# Substitutions in a minibinder against an Aeromicrobium protein

The target was the pyridoxamine 5'-phosphate oxidase putative domain-containing protein from Aeromicrobium.

Target sequence: MNRTDLVAELAKKSGLVWISYAGHTRAVWHEWIDGAVCVVAGGTEQPLPDIERHDTVILSLRSKSTRALVAEVKARVEVVTPDSEHWDAVTLALKAGRLNLADGDHAIERWATESVVVRLVPTDEISLPDQITTSIRHTSPHLTR

Starting binder: MYDEIIVSDNDLEDVFDVLFSQKGIIFYVDKYSSNEARVRVYSEEESIRKHTIELIQKLLAEQ

Backbone model:
């Protein structure tokens, strides 16, 4: 299986991603847009303190079908400001997917002033810990303690 | 000052719906185990923290 295609499939099919940076591993709501995990954070949105000050993070992607962590990928942090070419597409997708968005059409204006919008762009540095484990598949979990 | 609850990763989308609906909190959702998350709810007001945890517990009990 192509590892880059696996990352895209896992990110597209789950609304949550785990982000590791600065010694923390946190779950956040995200949208997969134009090849990136996109997140709005801070203010009244889910917190990712100081994410904009990091060049890279580790994304951990979970499979809904196996209900397990199946991929970790190093991703570049790209801050999306209102003058970015990505702003409209990213913020419209985030608005459409955001649960309980009380201020509706004003949310994008609020994010521009109170939050940080980032694209977390996967690199080719992908780890598949479960695939390493499955290379010895004759030792299935139910056989030993 | 915070209150916490451990939840299954499978419930996190519903838990986030509760968290995003609450005003006056700051929350963190940290990895707890391979399939569990630690939700911490921060507020100066104990009533807001306890209510948020109660909403999550009620949501999970309706599973």
């Amino acid at each position: 299986m192509n590892r880059t295609d696996l990352v895209a499939e896992l990110a597209k099919k789950s609304g949550l991603v785990w982000i590791s940076y600065a010694g923390h591993t946190r779950a956040v709501w995200h949208e997969w847009i134009d090849g990136a995990v996109c997140v709005v954070a801070g203010g009244t949105e889910q917190p990712l303190p100081d994410i904009e000050r990091h060049d890279t993070v580790i994304l951990s992607l979970r499979s809904k079908s196996t209900r397990a962590l199946v991929a970790e990928v190093k991703a570049r942090v790209e801050v999306v400001t209102p003058d970015s070419e990505h702003w409209d597409a990213v913020t419209l997708a985030l608005k459409a997917g955001r649960l309980n968005l009380a201020d509706g059409d004003h949310a994008i204006e609020r994010w521009a002033t109170e939050s940080v919008v980032v694209r977390l762009v996967p690199t080719d540095e992908i780890s598949l810990p479960d695939q390493i484990t499955t290379s010895i598949r004759h030792t299935s979990p139910h056989l030993t303690r | 000052m915070y209150d916490e609850i451990i939840v299954s990763d499978n419930d996190l989308e519903d838990v986030f719906d509760v968290l995003f609906s609450q005003k006056g909190i700051i929350f963190y959702v940290d990895k707890y185990s391979s399939n569990e998350a630690r939700v911490r709810v921060y507020s100066e007001e104990e009533s807001i923290r306890k209510h948020t945890i109660e909403l999550i517990q009620k949501l999970l009990a309706e599973q």

All structures and binding effects described here were computed, and none was measured.

## The first helix and second strand

Step 1 applied E13D+S21A to the starting binder, the initial template, and gave a predicted loss. Binder Glu13, in the first helix, had lain against target Leu16 and formed a salt bridge with Lys64. The shorter Asp13 paired with target Arg62 and leaned on Lys64, while Ala21 gave up serine's faint contact with target Asn100. The binder shifted on the target.

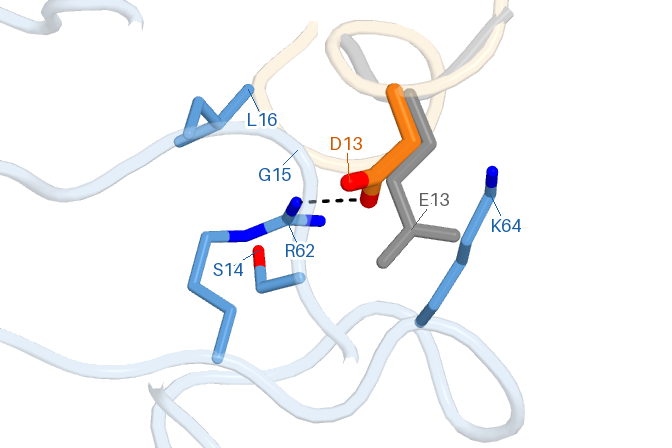
E13D near target Leu16, Arg62 and Lys64, with the old binder laid onto the new pose, the old side chain gray, the new one orange and target residues blue. The close-ups each come from a single predicted structure, whose polar contacts are dashed; the text counts only contacts that most of the models share.

In step 2, E13D alone was computed to be unfavorable. Asp13 again left target Leu16 and paired with Arg62. As the pose shifted, binder Asp14 reached target Arg67, but binder Phe27, Tyr28 and Asp30 lost target Gln46, Pro49 and Arg26, respectively. Shortening this side chain was enough to disturb the second strand, even with the charge preserved.

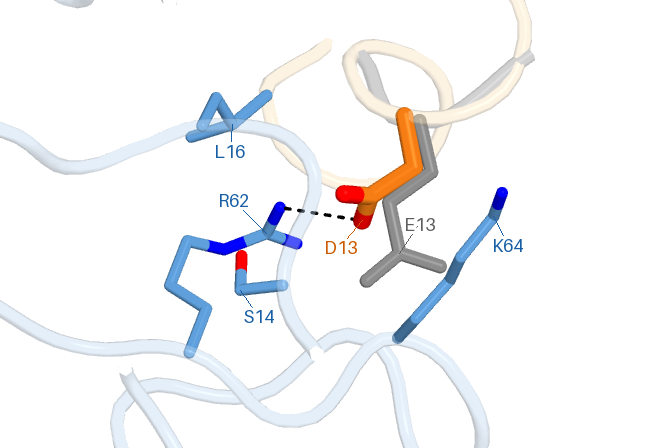
E13D near target Ser14, Leu16, Arg62 and Lys64, with the binders superimposed.

Step 3, D30S, brought a large predicted loss. Binder Asp30 had formed a salt bridge from the second strand to target Arg26, whereas the small, neutral serine found no lasting partner and the pose shifted. Charge pairing probably mattered, although the same bridge had disappeared at less cost in the preceding steps.

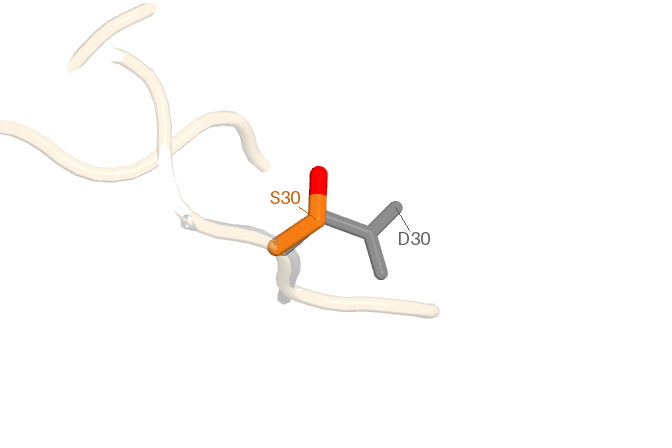
D30S, with the old binder laid onto the new pose and no target residue near enough to draw.

With E13V+K31W in step 4, computed binding went down sharply. Binder Lys31 had rested against target Trp18 and Thr25, sharing a backbone hydrogen bond with the latter. The binder now sat differently, with Trp31 making no stable contact and Val13 only grazing target Arg67. Neither substitution could be blamed separately.

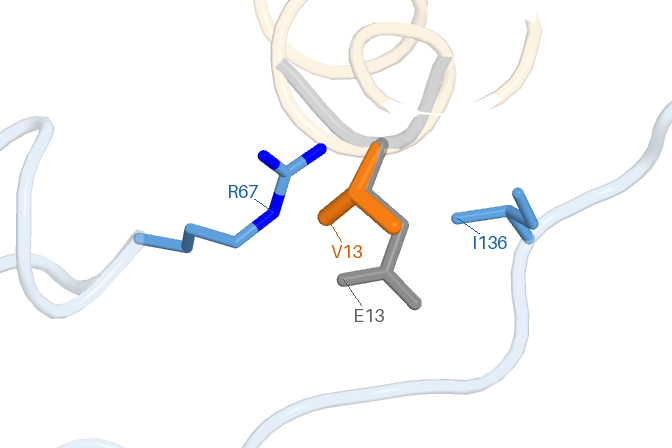
E13V near target Arg67 and Ile136, with the binders superimposed.

Step 5, E13H+D17Y, was expected to hurt. Binder Asp17 had hydrogen-bonded to target Asn100. In a different pose, Tyr17 lay against target Trp18, Leu69 and Ile136, while His13 lost the glutamate's contacts and merely brushed target Arg67. The new aromatic contacts apparently did not make up for the original arrangement.

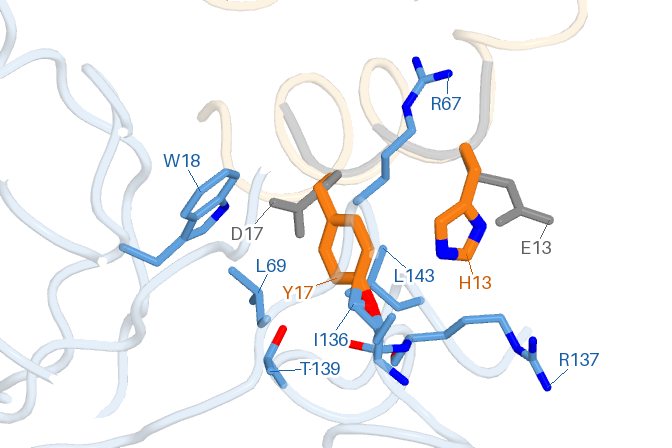
D17Y and E13H, overlaid in the new pose near target Trp18, Arg67, Leu69 and Ile136.

In step 6, F16Y made the modelled interface deteriorate. Binder Phe16 had occupied a nonpolar patch formed by target Leu16, Ala27 and Val28. Tyrosine kept target Leu16, reached Trp29 and hydrogen-bonded to the Ala27 backbone, but no longer packed against Ala27 or Val28. Accommodating the hydroxyl may have displaced the ring, and binder Asp30 also lost its salt bridge.

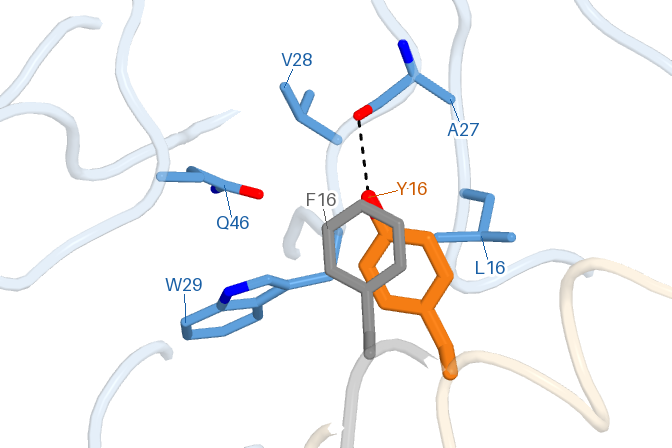
F16Y among target Leu16, Ala27, Val28, Trp29 and Gln46.

Step 7, V29D, was computed to be strongly unfavorable. Binder Val29 had packed against target Ala27 and paired with it backbone to backbone, as neighboring strands do in a sheet. Asp29 only skimmed target His138 and Thr139 in a different pose. Burying a carboxylate at the strand junction was probably too costly.

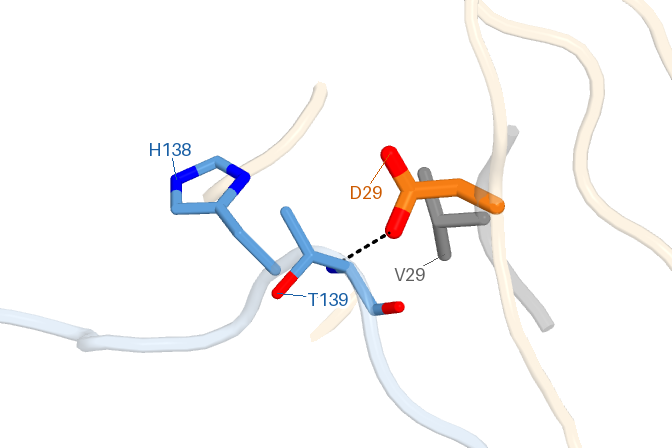
V29D near target His138 and Thr139, with the binders superimposed.

Computed binding went down with D17V+Y28K in step 8. Binder Tyr28 had covered target Arg26, Pro47 and Pro49, but Lys28 held no partner in the altered pose. Val17 met target Trp18 in place of the aspartate's hydrogen bonds to Asn100. Repulsion between the lysine and target Arg26 may have contributed, though the effects were not separated.

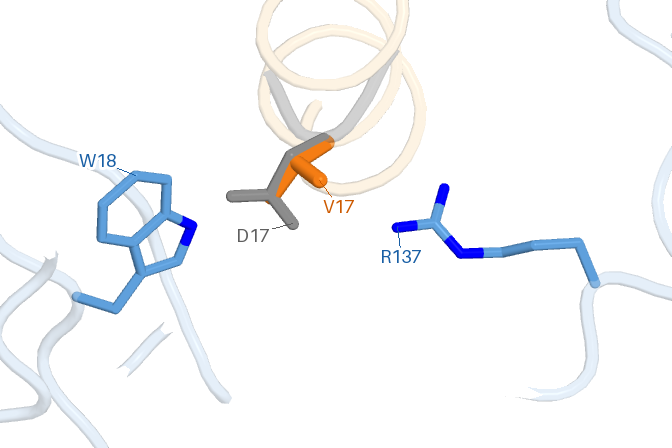
D17V, overlaid in the new pose near target Trp18 and Arg137.

Step 9, F20K+D30R, produced a large predicted loss. Binder Phe20 had lain against target Glu45, Gln46 and Arg98, and binder Asp30 had complemented target Arg26. Neither new residue kept a contact, and the binder docked differently. Losing the ring, reversing the charge or both could have been responsible. The starting binder remained the template.

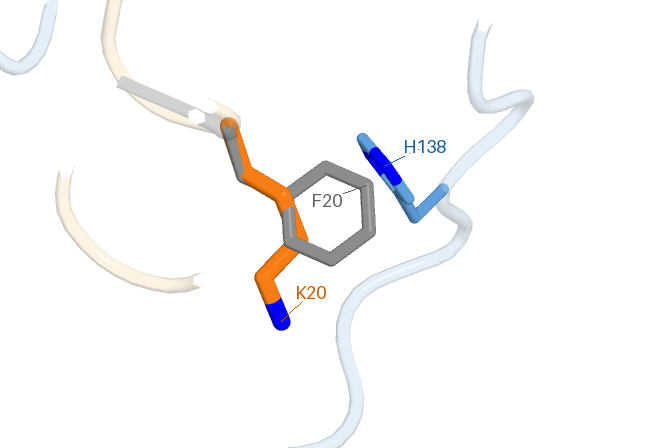
F20K near target His138, with the binders superimposed.

## The loop before the first helix and the strand edge

In step 10, D9T+N10Y gave a predicted gain. Binder Asp9 had formed a salt bridge with target Arg62, and binder Asn10 had hydrogen-bonded to target Arg62 and Arg67. Thr9 and Tyr10 now made backbone hydrogen bonds to those respective arginines, and Tyr10 lay against Arg67, a good partner for an aromatic ring.

The pose shifted so that binder Glu13 switched from target Lys64 to Arg62, binder Asp14 paired with target Arg67, and binder Phe20 gained a backbone hydrogen bond to target Asn100. The benefit may have come from this wider rearrangement, and neither substitution could be credited alone. Both entered the template.

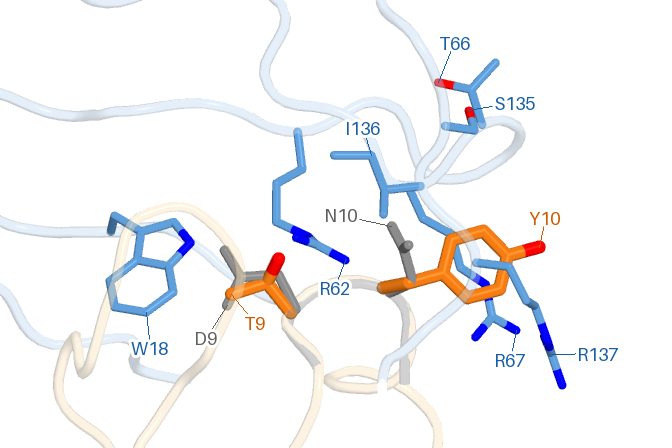
N10Y and D9T, overlaid in the new pose near target Trp18, Arg62, Thr66 and Arg67.

With Y28T in step 11, the modelled interface improved. Binder Thr28 touched target Arg26 and Pro47, just as the tyrosine had. The differences lay elsewhere: binder Thr9 met target Trp18, binder Phe27 met target Gln46, and binder Asp30 formed its salt bridge with target Arg26. The smaller, beta-branched threonine suits a strand and may have let this one settle better. Y28T was carried forward.

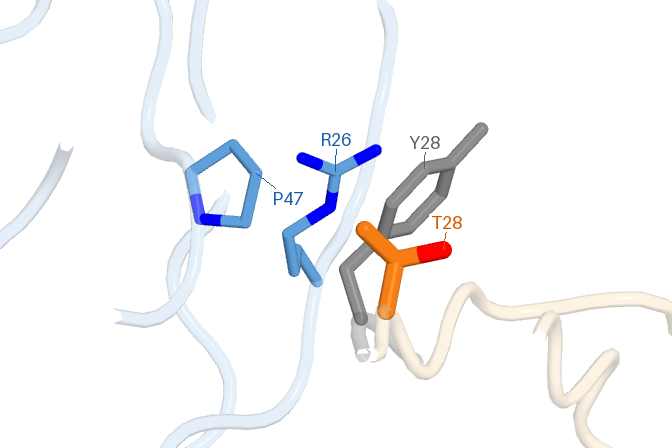
Y28T beside target Arg26 and Pro47.

## The periphery and the helix face

Step 12, E4Q+F27Y, left computed binding about the same. Binder Glu4, in the first strand, had touched and hydrogen-bonded to target Thr144, which Gln4 did not. Binder Tyr27 exchanged the phenylalanine's packing against target Gln46 for glancing contacts in that area. The lost interactions seemed minor, unless the substitutions offset each other, and the template stayed unchanged.

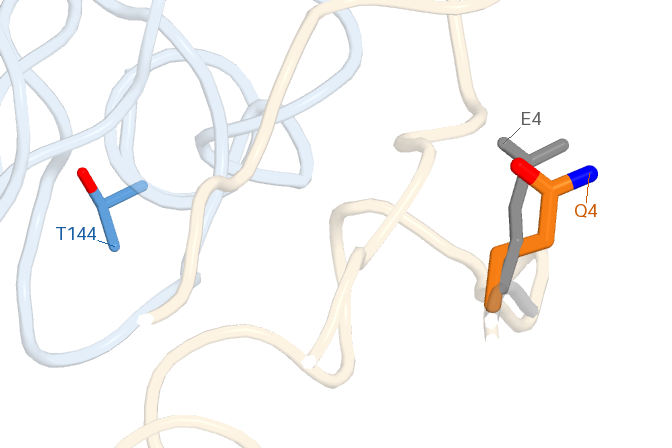
E4Q beside target Thr144.

In step 13, E13W was computed to be roughly neutral. Binder Trp13 gave up the salt bridge to target Arg62 but kept Leu16, spread over Ser63, Lys64 and Arg67, and hydrogen-bonded to the Ser14 backbone. Broader packing plausibly compensated for the missing charge. Alongside E13D on the earlier template, this suggested that reaching target Leu16 mattered more than being acidic. The substitution was not kept.

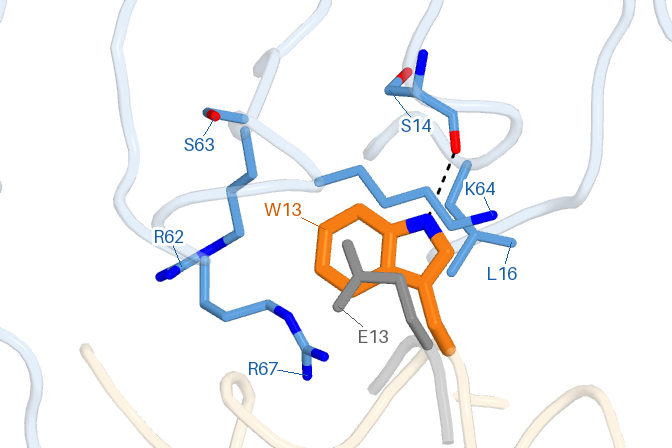
E13W among target Ser14, Leu16, Arg62, Ser63, Lys64 and Arg67.

Step 14, E36R, was expected neither to help nor to hurt. Binder position 36, in the third strand, had no persistent contact with the target in either form, which probably explained why reversing its charge mattered so little. The template kept Glu36.

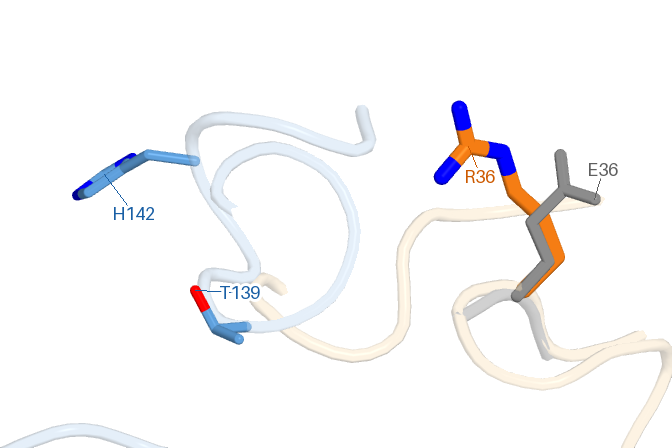
E36R with target Thr139 and His142.

E4R+Q63R in step 15 brought no appreciable predicted change. Binder Arg4 lost the glutamate's contact with target Thr144, and Arg63, at the binder's C terminus, only brushed target Arg137. Elsewhere, binder Glu13 gained a salt bridge to target Arg67, while binder Phe20 lost its hydrogen bond to target Asn100. The contact at binder position 4 again looked dispensable, and neither substitution was adopted.

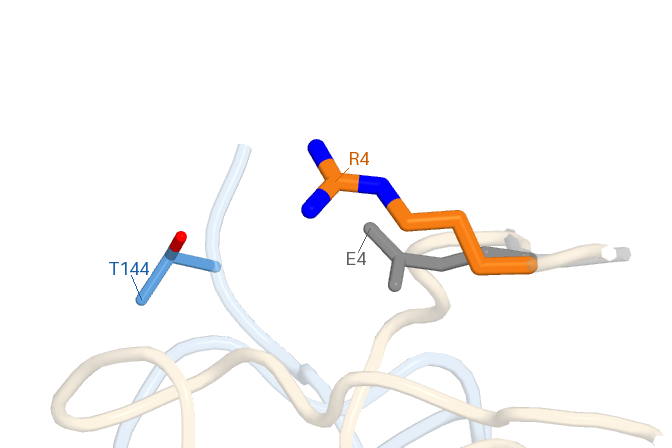
E4R beside target Thr144.

## The patch around target Ala27

Step 16, F16L, resulted in a predicted loss. The binder's new leucine still touched target Leu16 but fell short of Ala27 and Val28, and binder Thr9 and Lys31 lost their packing against target Trp18. Since tyrosine had also fared worse here, the patch seemed to prefer a side chain that was both broad and wholly nonpolar. The template retained Phe16.

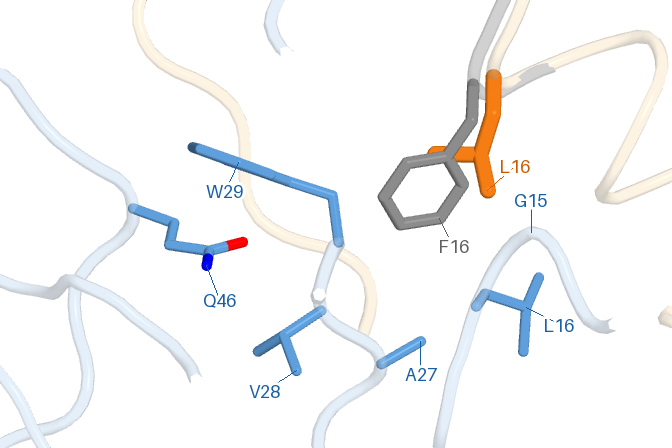
F16L among target Leu16, Ala27, Val28 and Trp29.

In step 17, Q22S+V29D made the modelled interface deteriorate severely. Binder loop position 22 had no regular partner before or after. Asp29 lost the valine's packing and backbone pairing with target Ala27, and only grazed target Arg145 in a different pose. V29D was the likely cause, having done similar damage alone in step 7, and the pair was discarded.

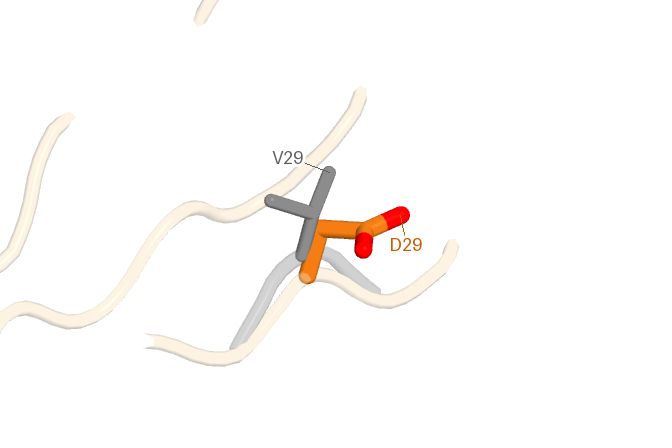
V29D, with the binders superimposed and no target residue within drawing range.

## The whole interface

The best design carried D9T+N10Y+Y28T and showed a large predicted gain over the starting binder, with a confidently modelled interface.

Final binder: MYDEIIVSTYDLEDVFDVLFSQKGIIFTVDKYSSNEARVRVYSEEESIRKHTIELIQKLLAEQ

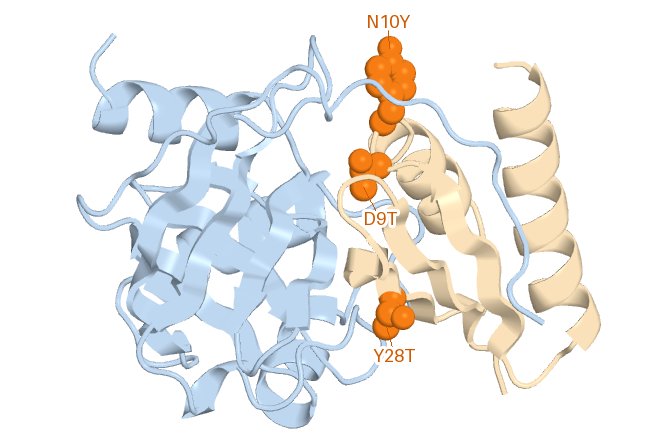
The final complex, with the target pale blue, the binder pale orange and side chains that differ from the start as orange spheres.

The predictions favored a binder strand paired with target Thr25 and Ala27 through the backbones of binder Lys31 and Val29. Along that strand, they preferred nonpolar valine at position 29, compact threonine at 28, and an acid at 30 facing target Arg26. On the binder helix, they favored phenylalanine at 16 and a side chain at 13 that reached target Leu16, either glutamate or tryptophan. Binder Thr9 and Tyr10 were favored as a pair, joining Glu13 and Asp14 around target Arg62 and Arg67. Binder Phe20 and Lys31 also looked worth keeping, although each was changed only in combination, while positions 4, 36 and 63 appeared tolerant.

The predictions argued against aspartate at binder positions 13 or 29, tyrosine or leucine at 16, and removing the negative charge at 30.